Side-chain replacements in a minibinder against a HicA family toxin

The target is an addiction module toxin of the HicA family from an unclassified member of the Elusimicrobiota, and the sequence used may be one domain of the protein. Its binding site spans strand, loop and helical surfaces, mixing hydrophobic side chains with charged ones. The binder has 80 residues. All structures here are predictions, and every statement about binding is computed from their interfaces rather than measured.

Target sequence: MRITPVKTSKIKKLLERHGWVKDRQNGSHIAYIKDNEPRPIIVIDESETDKWLVKQIMGRLNLSKHHFYQEIRKL

Starting binder sequence: QIIDLKVDADDEDEIIDAAASKVAKSFIKESNKTKLNFKVTDKSGKTAKLKGERFDKDIVAFSLKFPNGKKVHGSIFLNQ

The predicted pose of the binder on its target:
């Protein structure tokens, strides 16, 4: 309902602030990794990150919708 | 070659989640394949096109194109 696409540059900055580091890229797919996290977070190298992927990242970071967009607004 | 999938969903996010599970099973079964194409039919009979490609042995990158032209990208973890 209130989850909307987000500029991918802000998604990348958000991940970095939460300790995720770019590891590798295969085509448009960029893998971010973090110590003690066995699954990478995959970001699509496009101008905007779509709603479905935003929702997945929000869950991976354990952020509520409210806190997620508060952080996004500051980036 | 296109693999037919039926999903019991009609909301975009639910369609993606349901398709991801079945796509994972197909890639596990077809361990030699790096790319698989799917026709995803939702609960209402509408179809979307899913292209999957292995990012590595445990991760499949995908794109899903809905009938209205909207395209969604994501990833599927096979090791669950």

In the starting model, the binder's first helix presents Asp13 to target Lys51, and Ile16 and Asp17 to target Trp52, which binder Phe62 also touches. On the binder's third strand, Phe55 lies against target Arg24, Asn26, His29 and Ala31, while Asp56 pairs with Arg24. From the fourth strand, Ile59 meets target Pro40 and Ile42, and Ala61 meets His29. The fifth strand brings His73 to target Ile44 and Glu46, Ser75 to Ile42, and Phe77 to Arg39 and Pro40. Every replacement is made in the binder, and each variant is built on and compared with the current lead, initially this starting design.

With Ser75Thr + Asn79Asp, predicted binding is far stronger. Thr75 keeps the contact with target Ile42 and adds a methyl group, in a branched side chain well suited to a strand. Loop residue 79, previously without a lasting partner, now forms a salt bridge with target Arg39. Elsewhere, binder Asp13 switches from target Lys51 to Lys55, and binder Phe55 reaches target Ile42. Either replacement could account for the gain, and both pass into the current lead.

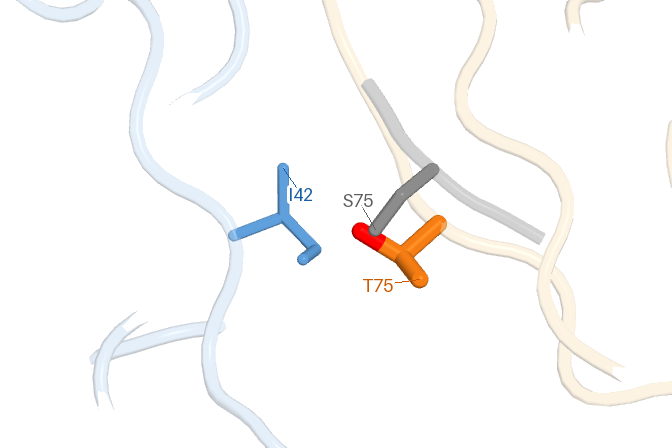
Ser75Thr beside target Ile42, with the old side chain in gray, the new one in orange and the target in blue. In every panel, a dashed line is a polar contact in that particular model; the text follows the consensus of the predictions, so the two can differ.

Asp13Ile + His73Tyr sends computed binding sharply down, and the binder can no longer be placed reliably. In the current lead, Asp13 touches target Trp52 and pairs with Lys55, while His73 rests against target Ile44 and makes a backbone hydrogen bond with Asp50. Isoleucine cannot form the salt bridge, and tyrosine may be too long for the histidine's place.

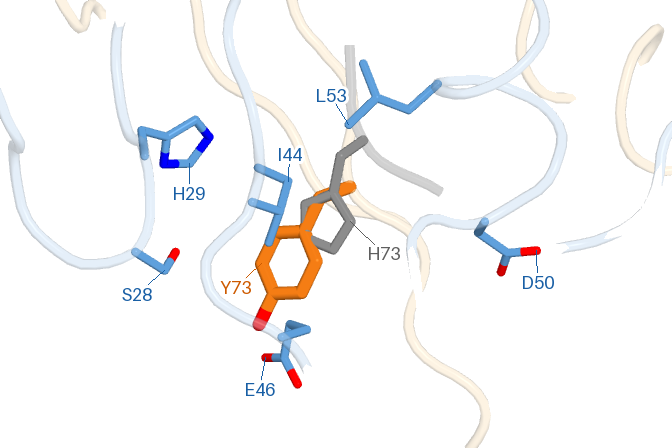
His73Tyr among target His29, Ile44, Glu46, Asp50 and Leu53.

For Ala20Glu + Lys70Glu, predicted affinity increases. Binder Lys70, on the fifth strand, had sat close to target Lys51, a pairing of like charges. Glu70 turns this into a salt bridge, and binder Glu12 also engages that lysine. Glu20, in the first helix, only grazes target Trp52, so the charge reversal is the likelier cause, although it is not tested alone. This variant becomes the current lead.

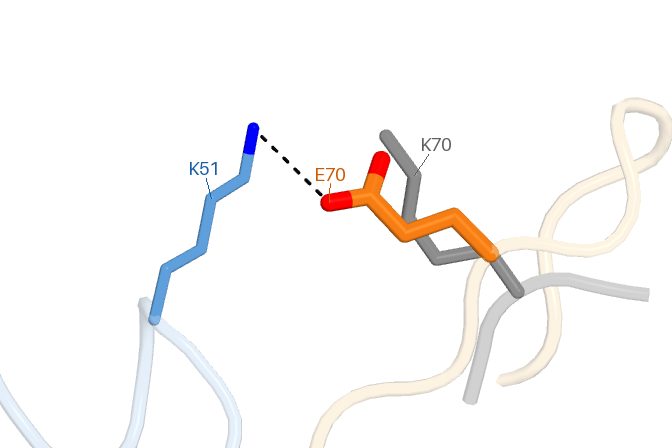
Lys70Glu next to target Lys51.

Phe77Asp + Asp79Ser scores below the current lead. The salt bridge to target Arg39 moves from binder position 79 to 77, but the contact between the phenyl ring and target Pro40 disappears. Relocating the charge seems a poor trade for a design that supplies both a ring and a carboxylate.

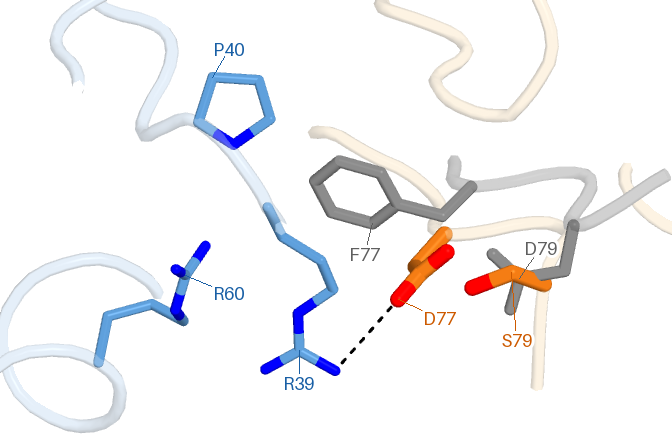
Phe77Asp + Asp79Ser with target Arg39, Pro40 and Arg60.

Phe62Leu + Lys71Ile + Phe77Met makes predicted binding much weaker. Leu62 gives up a faint contact with target Trp52, which Ile71 now meets, and Met77 holds target Pro40 but not Arg39. The salt bridges from binder Asp13 and Glu70 to the target's lysines also vanish. The losses are too widespread to assign to one replacement.

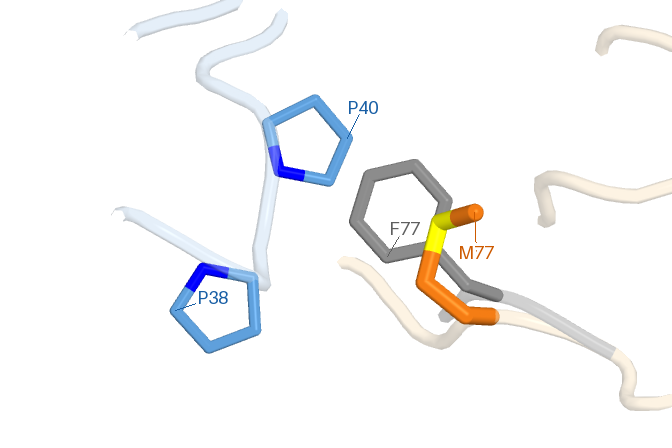
Phe77Met near target Pro38 and Pro40, with the old binder superimposed on the new pose.

Ala61Val + Glu70Pro leaves computed binding essentially unchanged. Valine keeps the contact with target His29 and extends to Ile42, whereas proline forfeits the salt bridge to target Lys51. Binder Glu20 gains hydrogen bonds to target Trp52 and Gln56. Gains and losses may cancel, and neither replacement is retained at this step.

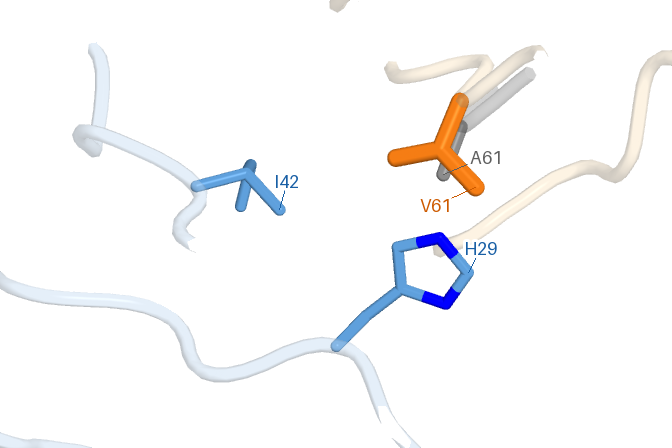
Ala61Val with target His29 and Ile42.

Predicted affinity decreases steeply with Lys71Gln + Thr75Gly, which yields no dependable model of the complex. Lys71 had only brushed target Asp50, but Thr75 had rested against target Ile42. Glycine removes that side chain and tends to destabilize strands, making it the more plausible source of the loss.

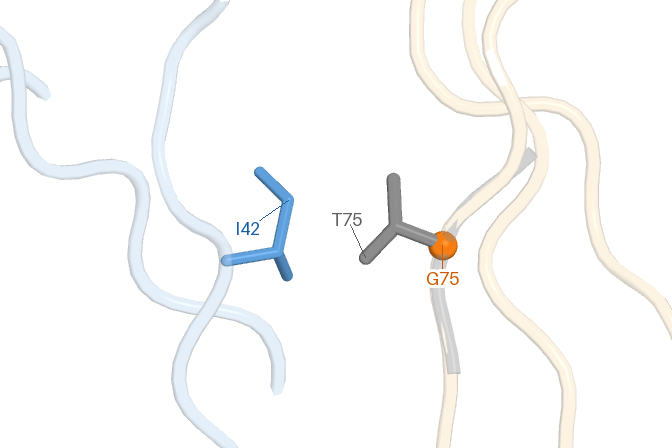
Thr75Gly beside target Ile42, with the variant overlaid on the earlier design's pose.

Glu20Ser + Ala61Lys scores far below the current lead, and its position on the target is uncertain. Glu20 had made only marginal contact with target Trp52. Ala61 lies against target His29, where valine also fits, but a long, charged lysine would probably be hard to bury there.

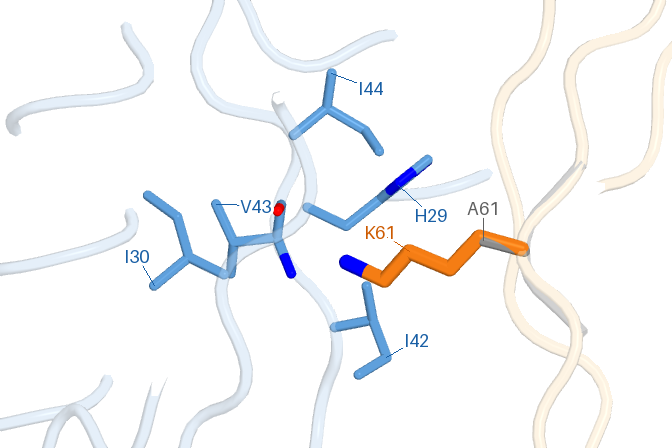
Ala61Lys among target His29, Ile42 and Ile44, with the variant overlaid on the earlier design's pose.

With Ile15Val + Phe77Leu, computed binding goes down. Binder position 15 has no persistent partner in the target before or after. Leu77 still meets target Arg39 but misses Pro40, and binder Asp13 loses its salt bridge. Since aspartate, methionine and leucine at 77 each reach only one of the two target residues, the broad aromatic ring appears better suited to spanning them.

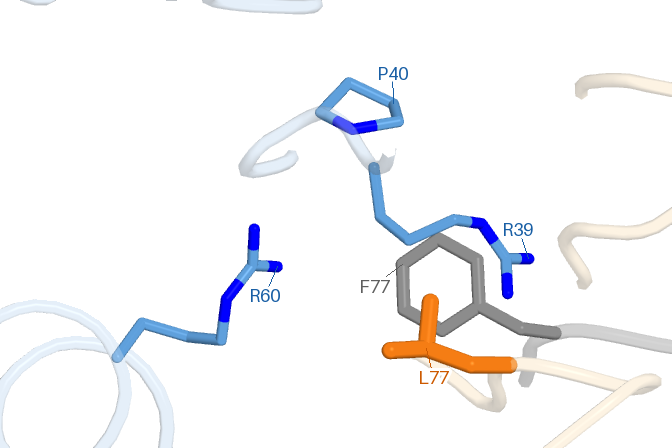
Phe77Leu with target Arg39, Pro40 and Arg60.

Asp13Gln + Thr75Trp + Phe77Gln greatly weakens predicted binding and leaves the complex poorly defined. Three contacts are disturbed together: the charge facing target Lys55, the compact side chain against Ile42, and the ring over Arg39 and Pro40. Crowding by tryptophan is plausible but cannot be separated from the other effects.

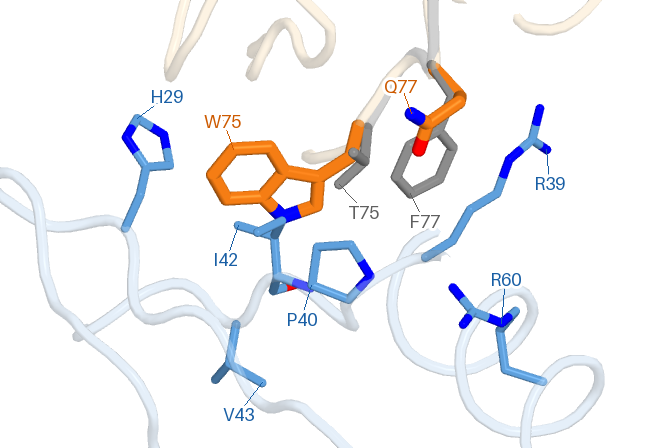
Thr75Trp + Phe77Gln near target Arg39, Pro40 and Ile42, with the variant overlaid on the earlier design's pose.

Glu12Arg + Asp13Phe + Phe77Leu brings a large decrease in predicted affinity. The two helix positions lose their salt bridges to target Lys51 and Lys55, and Leu77 again misses target Pro40. The binder shifts, pulling Ile16 away from target Trp52 and Glu70 away from Lys51, although binder Glu53 gains a hold on target His29. The drop exceeds that of the previous Leu77 variant, suggesting that the helix's negative charge helps position the binder.

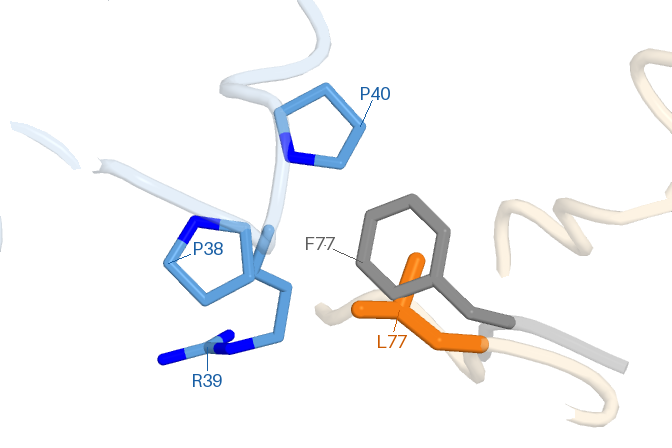
Phe77Leu near target Pro38, Arg39 and Pro40, with the old binder superimposed on the new pose.

Computed binding falls a long way with Asp13Tyr + Phe55Arg + Phe62Tyr, and no trustworthy arrangement emerges. The charge at binder position 13 is again removed, and arginine replaces the ring that spreads over the target's strands, putting a positive charge near target Arg24. Either could be damaging, while Phe62 had only a light contact with target Trp52 to lose.

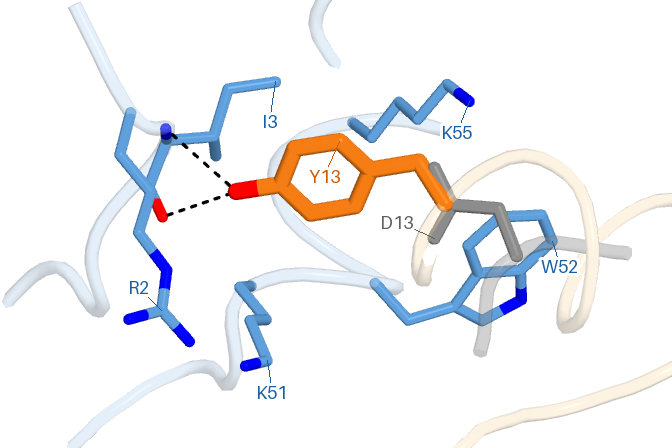
Asp13Tyr near target Lys51, Trp52 and Lys55.

Ile16Lys + Phe55Ser + Ala61Ser gives much weaker predicted binding, with the docking unresolved. All three original side chains are nonpolar, with Ile16 against target Trp52, Phe55 across the target's strands and Ala61 against His29. Polar substitutes probably strip hydrophobic contact from both sides of the site at once.

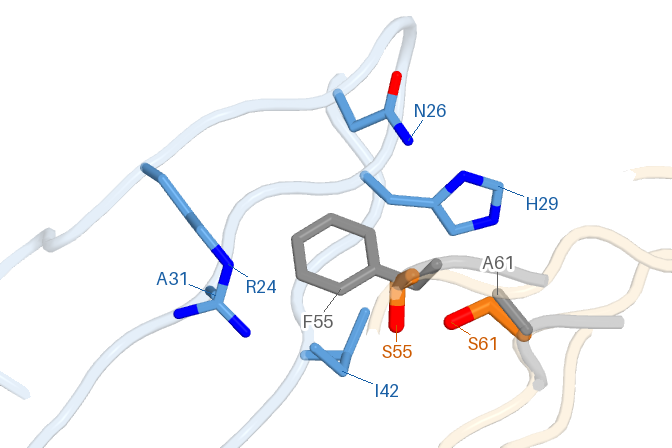
Phe55Ser + Ala61Ser with target Arg24, Asn26, His29, Ala31 and Ile42.

Glu53Asp + Ile59Lys + Glu70Lys scores far below the current lead and lacks a well-defined binding mode. Binder Glu53 had scarcely reached target His29. Lys59 puts a charge where isoleucine met target Pro40, next to Arg39, and Lys70 restores the like charge facing target Lys51. Earlier designs docked with Lys70, so that reversal alone is unlikely to explain the result.

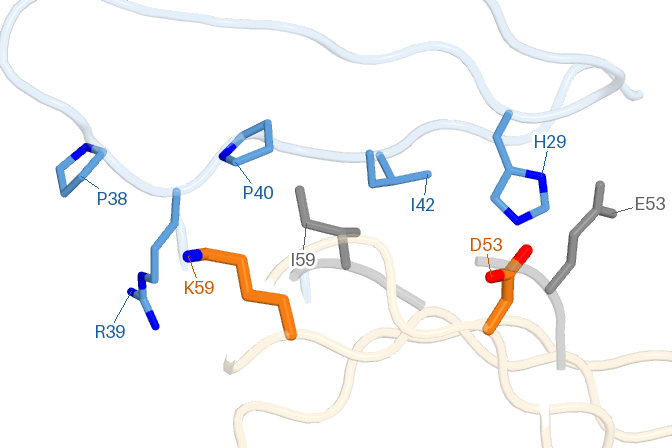
Ile59Lys + Glu53Asp near target His29, Arg39, Pro40 and Ile42.

For Phe55Glu + Asp56Glu + Lys71Arg, predicted affinity decreases. Binder Glu56 preserves the salt bridge to target Arg24, and Arg71 skims target Asp50 as lysine did. Binder Glu55, however, contacts only target His29, and packing by binder Ala61, Thr75 and Phe77 is partly lost. Its new hydrogen bond to His29 apparently cannot replace the ring's broad coverage.

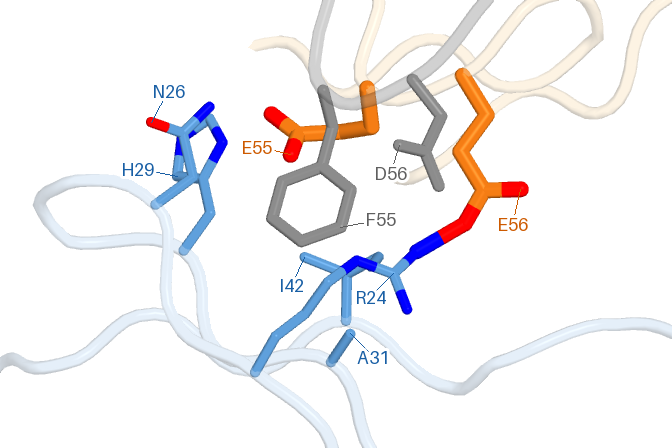
Phe55Glu + Asp56Glu with target Arg24, Asn26, His29, Ala31 and Ile42.

Glu12Asp + Val72Lys + Thr75Leu drives computed binding far down, and the model cannot settle on a placement. Asp12 shortens the reach toward target Lys51, Lys72 puts a charge where valine lay against target Asp50 and Trp52, and Leu75 adds bulk beside target Ile42. Any of these could contribute.

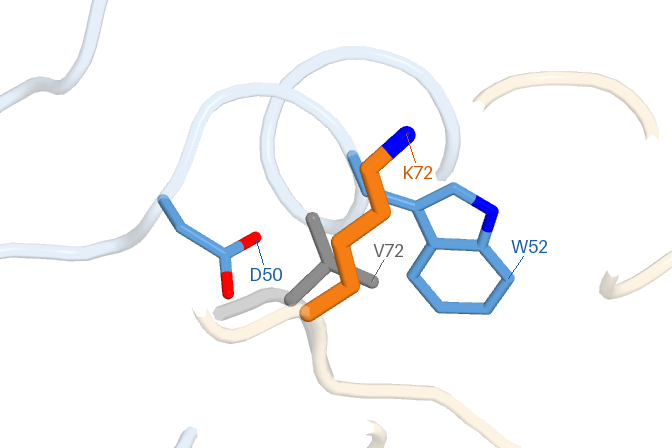
Val72Lys beside target Asp50 and Trp52.

With Asp17Glu + Ile59Thr + Ala61Val, predicted binding is stronger. The longer Glu17 lies against target Trp52, which aspartate had only grazed, and binder Glu20 hydrogen-bonds to target Trp52 and Gln56. Val61 spans target His29 and Ile42, while Thr59 touches Pro40 and Ile42 lightly. Binder Asp13 loses its salt bridge and Thr75 its contact with Ile42. Valine may help now that Glu70 is kept, but no replacement is isolated, and similar Glu20 hydrogen bonds appear in variants that do not improve. All three replacements join the current lead.

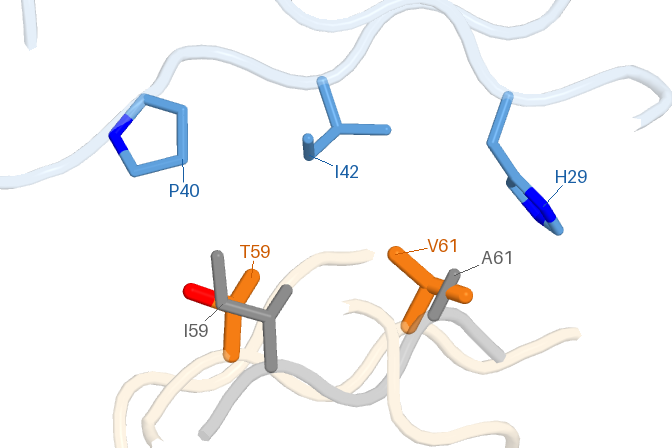
Ala61Val + Ile59Thr with target His29, Pro40 and Ile42.

Ile16Phe + His73Thr produces a steep fall in predicted affinity. Thr73 retains the hydrogen bonds to target Asp50 and Leu53 but no longer reaches Ile44. Phe16 still meets target Trp52, yet binder Glu20 loses its contacts with Trp52 and Gln56. The larger ring may displace the helix, and the hydrogen bonds at 73 are evidently not enough to compensate for these losses.

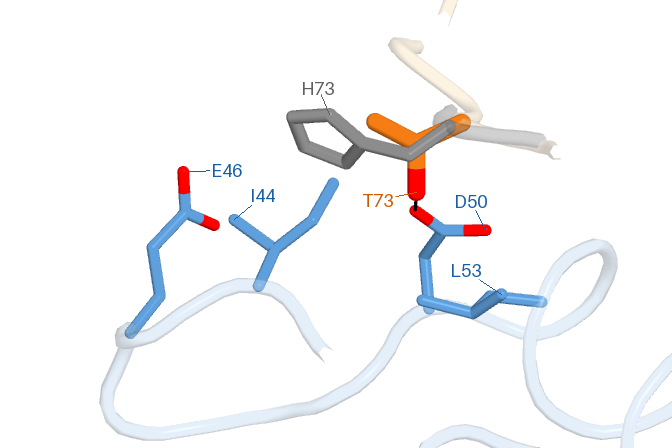
His73Thr with target Ile44, Glu46, Asp50 and Leu53.

Glu20Pro + Gly74Trp scores below the current lead. Trp74, on the fifth strand, makes fuller contact with target Trp52 and Gln56 than glycine did, but Pro20 abandons the hydrogen bonds to both and may distort the helix. Binder Glu17 also leaves Trp52, and His73 loses its main-chain hydrogen bond with target Leu53. The added bulk does not appear to repay these losses.

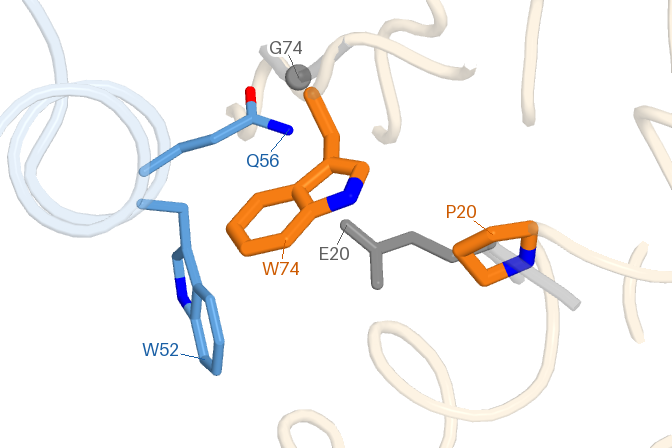
Gly74Trp + Glu20Pro with target Trp52 and Gln56.

The best design overall carries Asp17Glu + Ala20Glu + Ile59Thr + Ala61Val + Lys70Glu + Ser75Thr + Asn79Asp. Its predicted binding is far stronger than that of the starting design, and its interface is modelled with confidence.

Final binder sequence: QIIDLKVDADDEDEIIEAAESKVAKSFIKESNKTKLNFKVTDKSGKTAKLKGERFDKDTVVFSLKFPNGEKVHGTIFLDQ

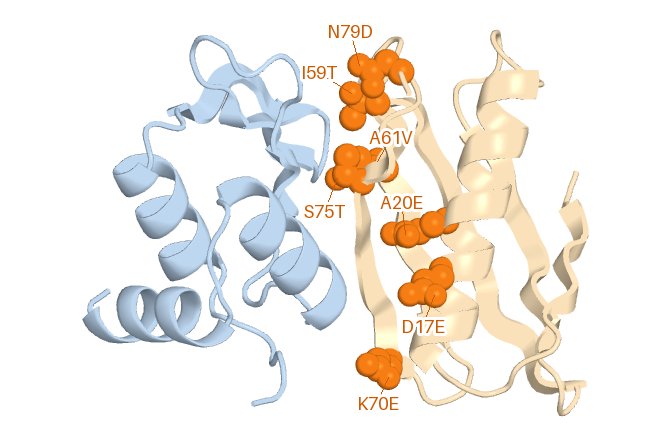
The final complex, with the target in pale blue, the binder in pale orange and the side chains that differ from the start as orange spheres.

The predictions favor a binder that combines hydrophobic packing with acidic side chains facing the target's basic ones. Binder Phe55 covers the target's strands around His29, Phe77 spans target Arg39 and Pro40, and a small nonpolar Val61 fits against His29 and Ile42. Target Trp52 is surrounded by binder Asp13, Ile16, Glu17, Glu20 and Val72. Binder His73 joins packing against target Ile44 to hydrogen bonds with Asp50 and Leu53, and a compact threonine suits position 75. Carboxylates belong at binder positions 12 and 70 for target Lys51, at 56 for Arg24, and at 79 for Arg39. With the caution that replacements were always tested in groups, the predictions argue against removing the rings at binder positions 55, 73 or 77, replacing Asp13, putting glycine or bulky residues at 75, and introducing positive charge into the packed positions or near the target's lysines and arginines.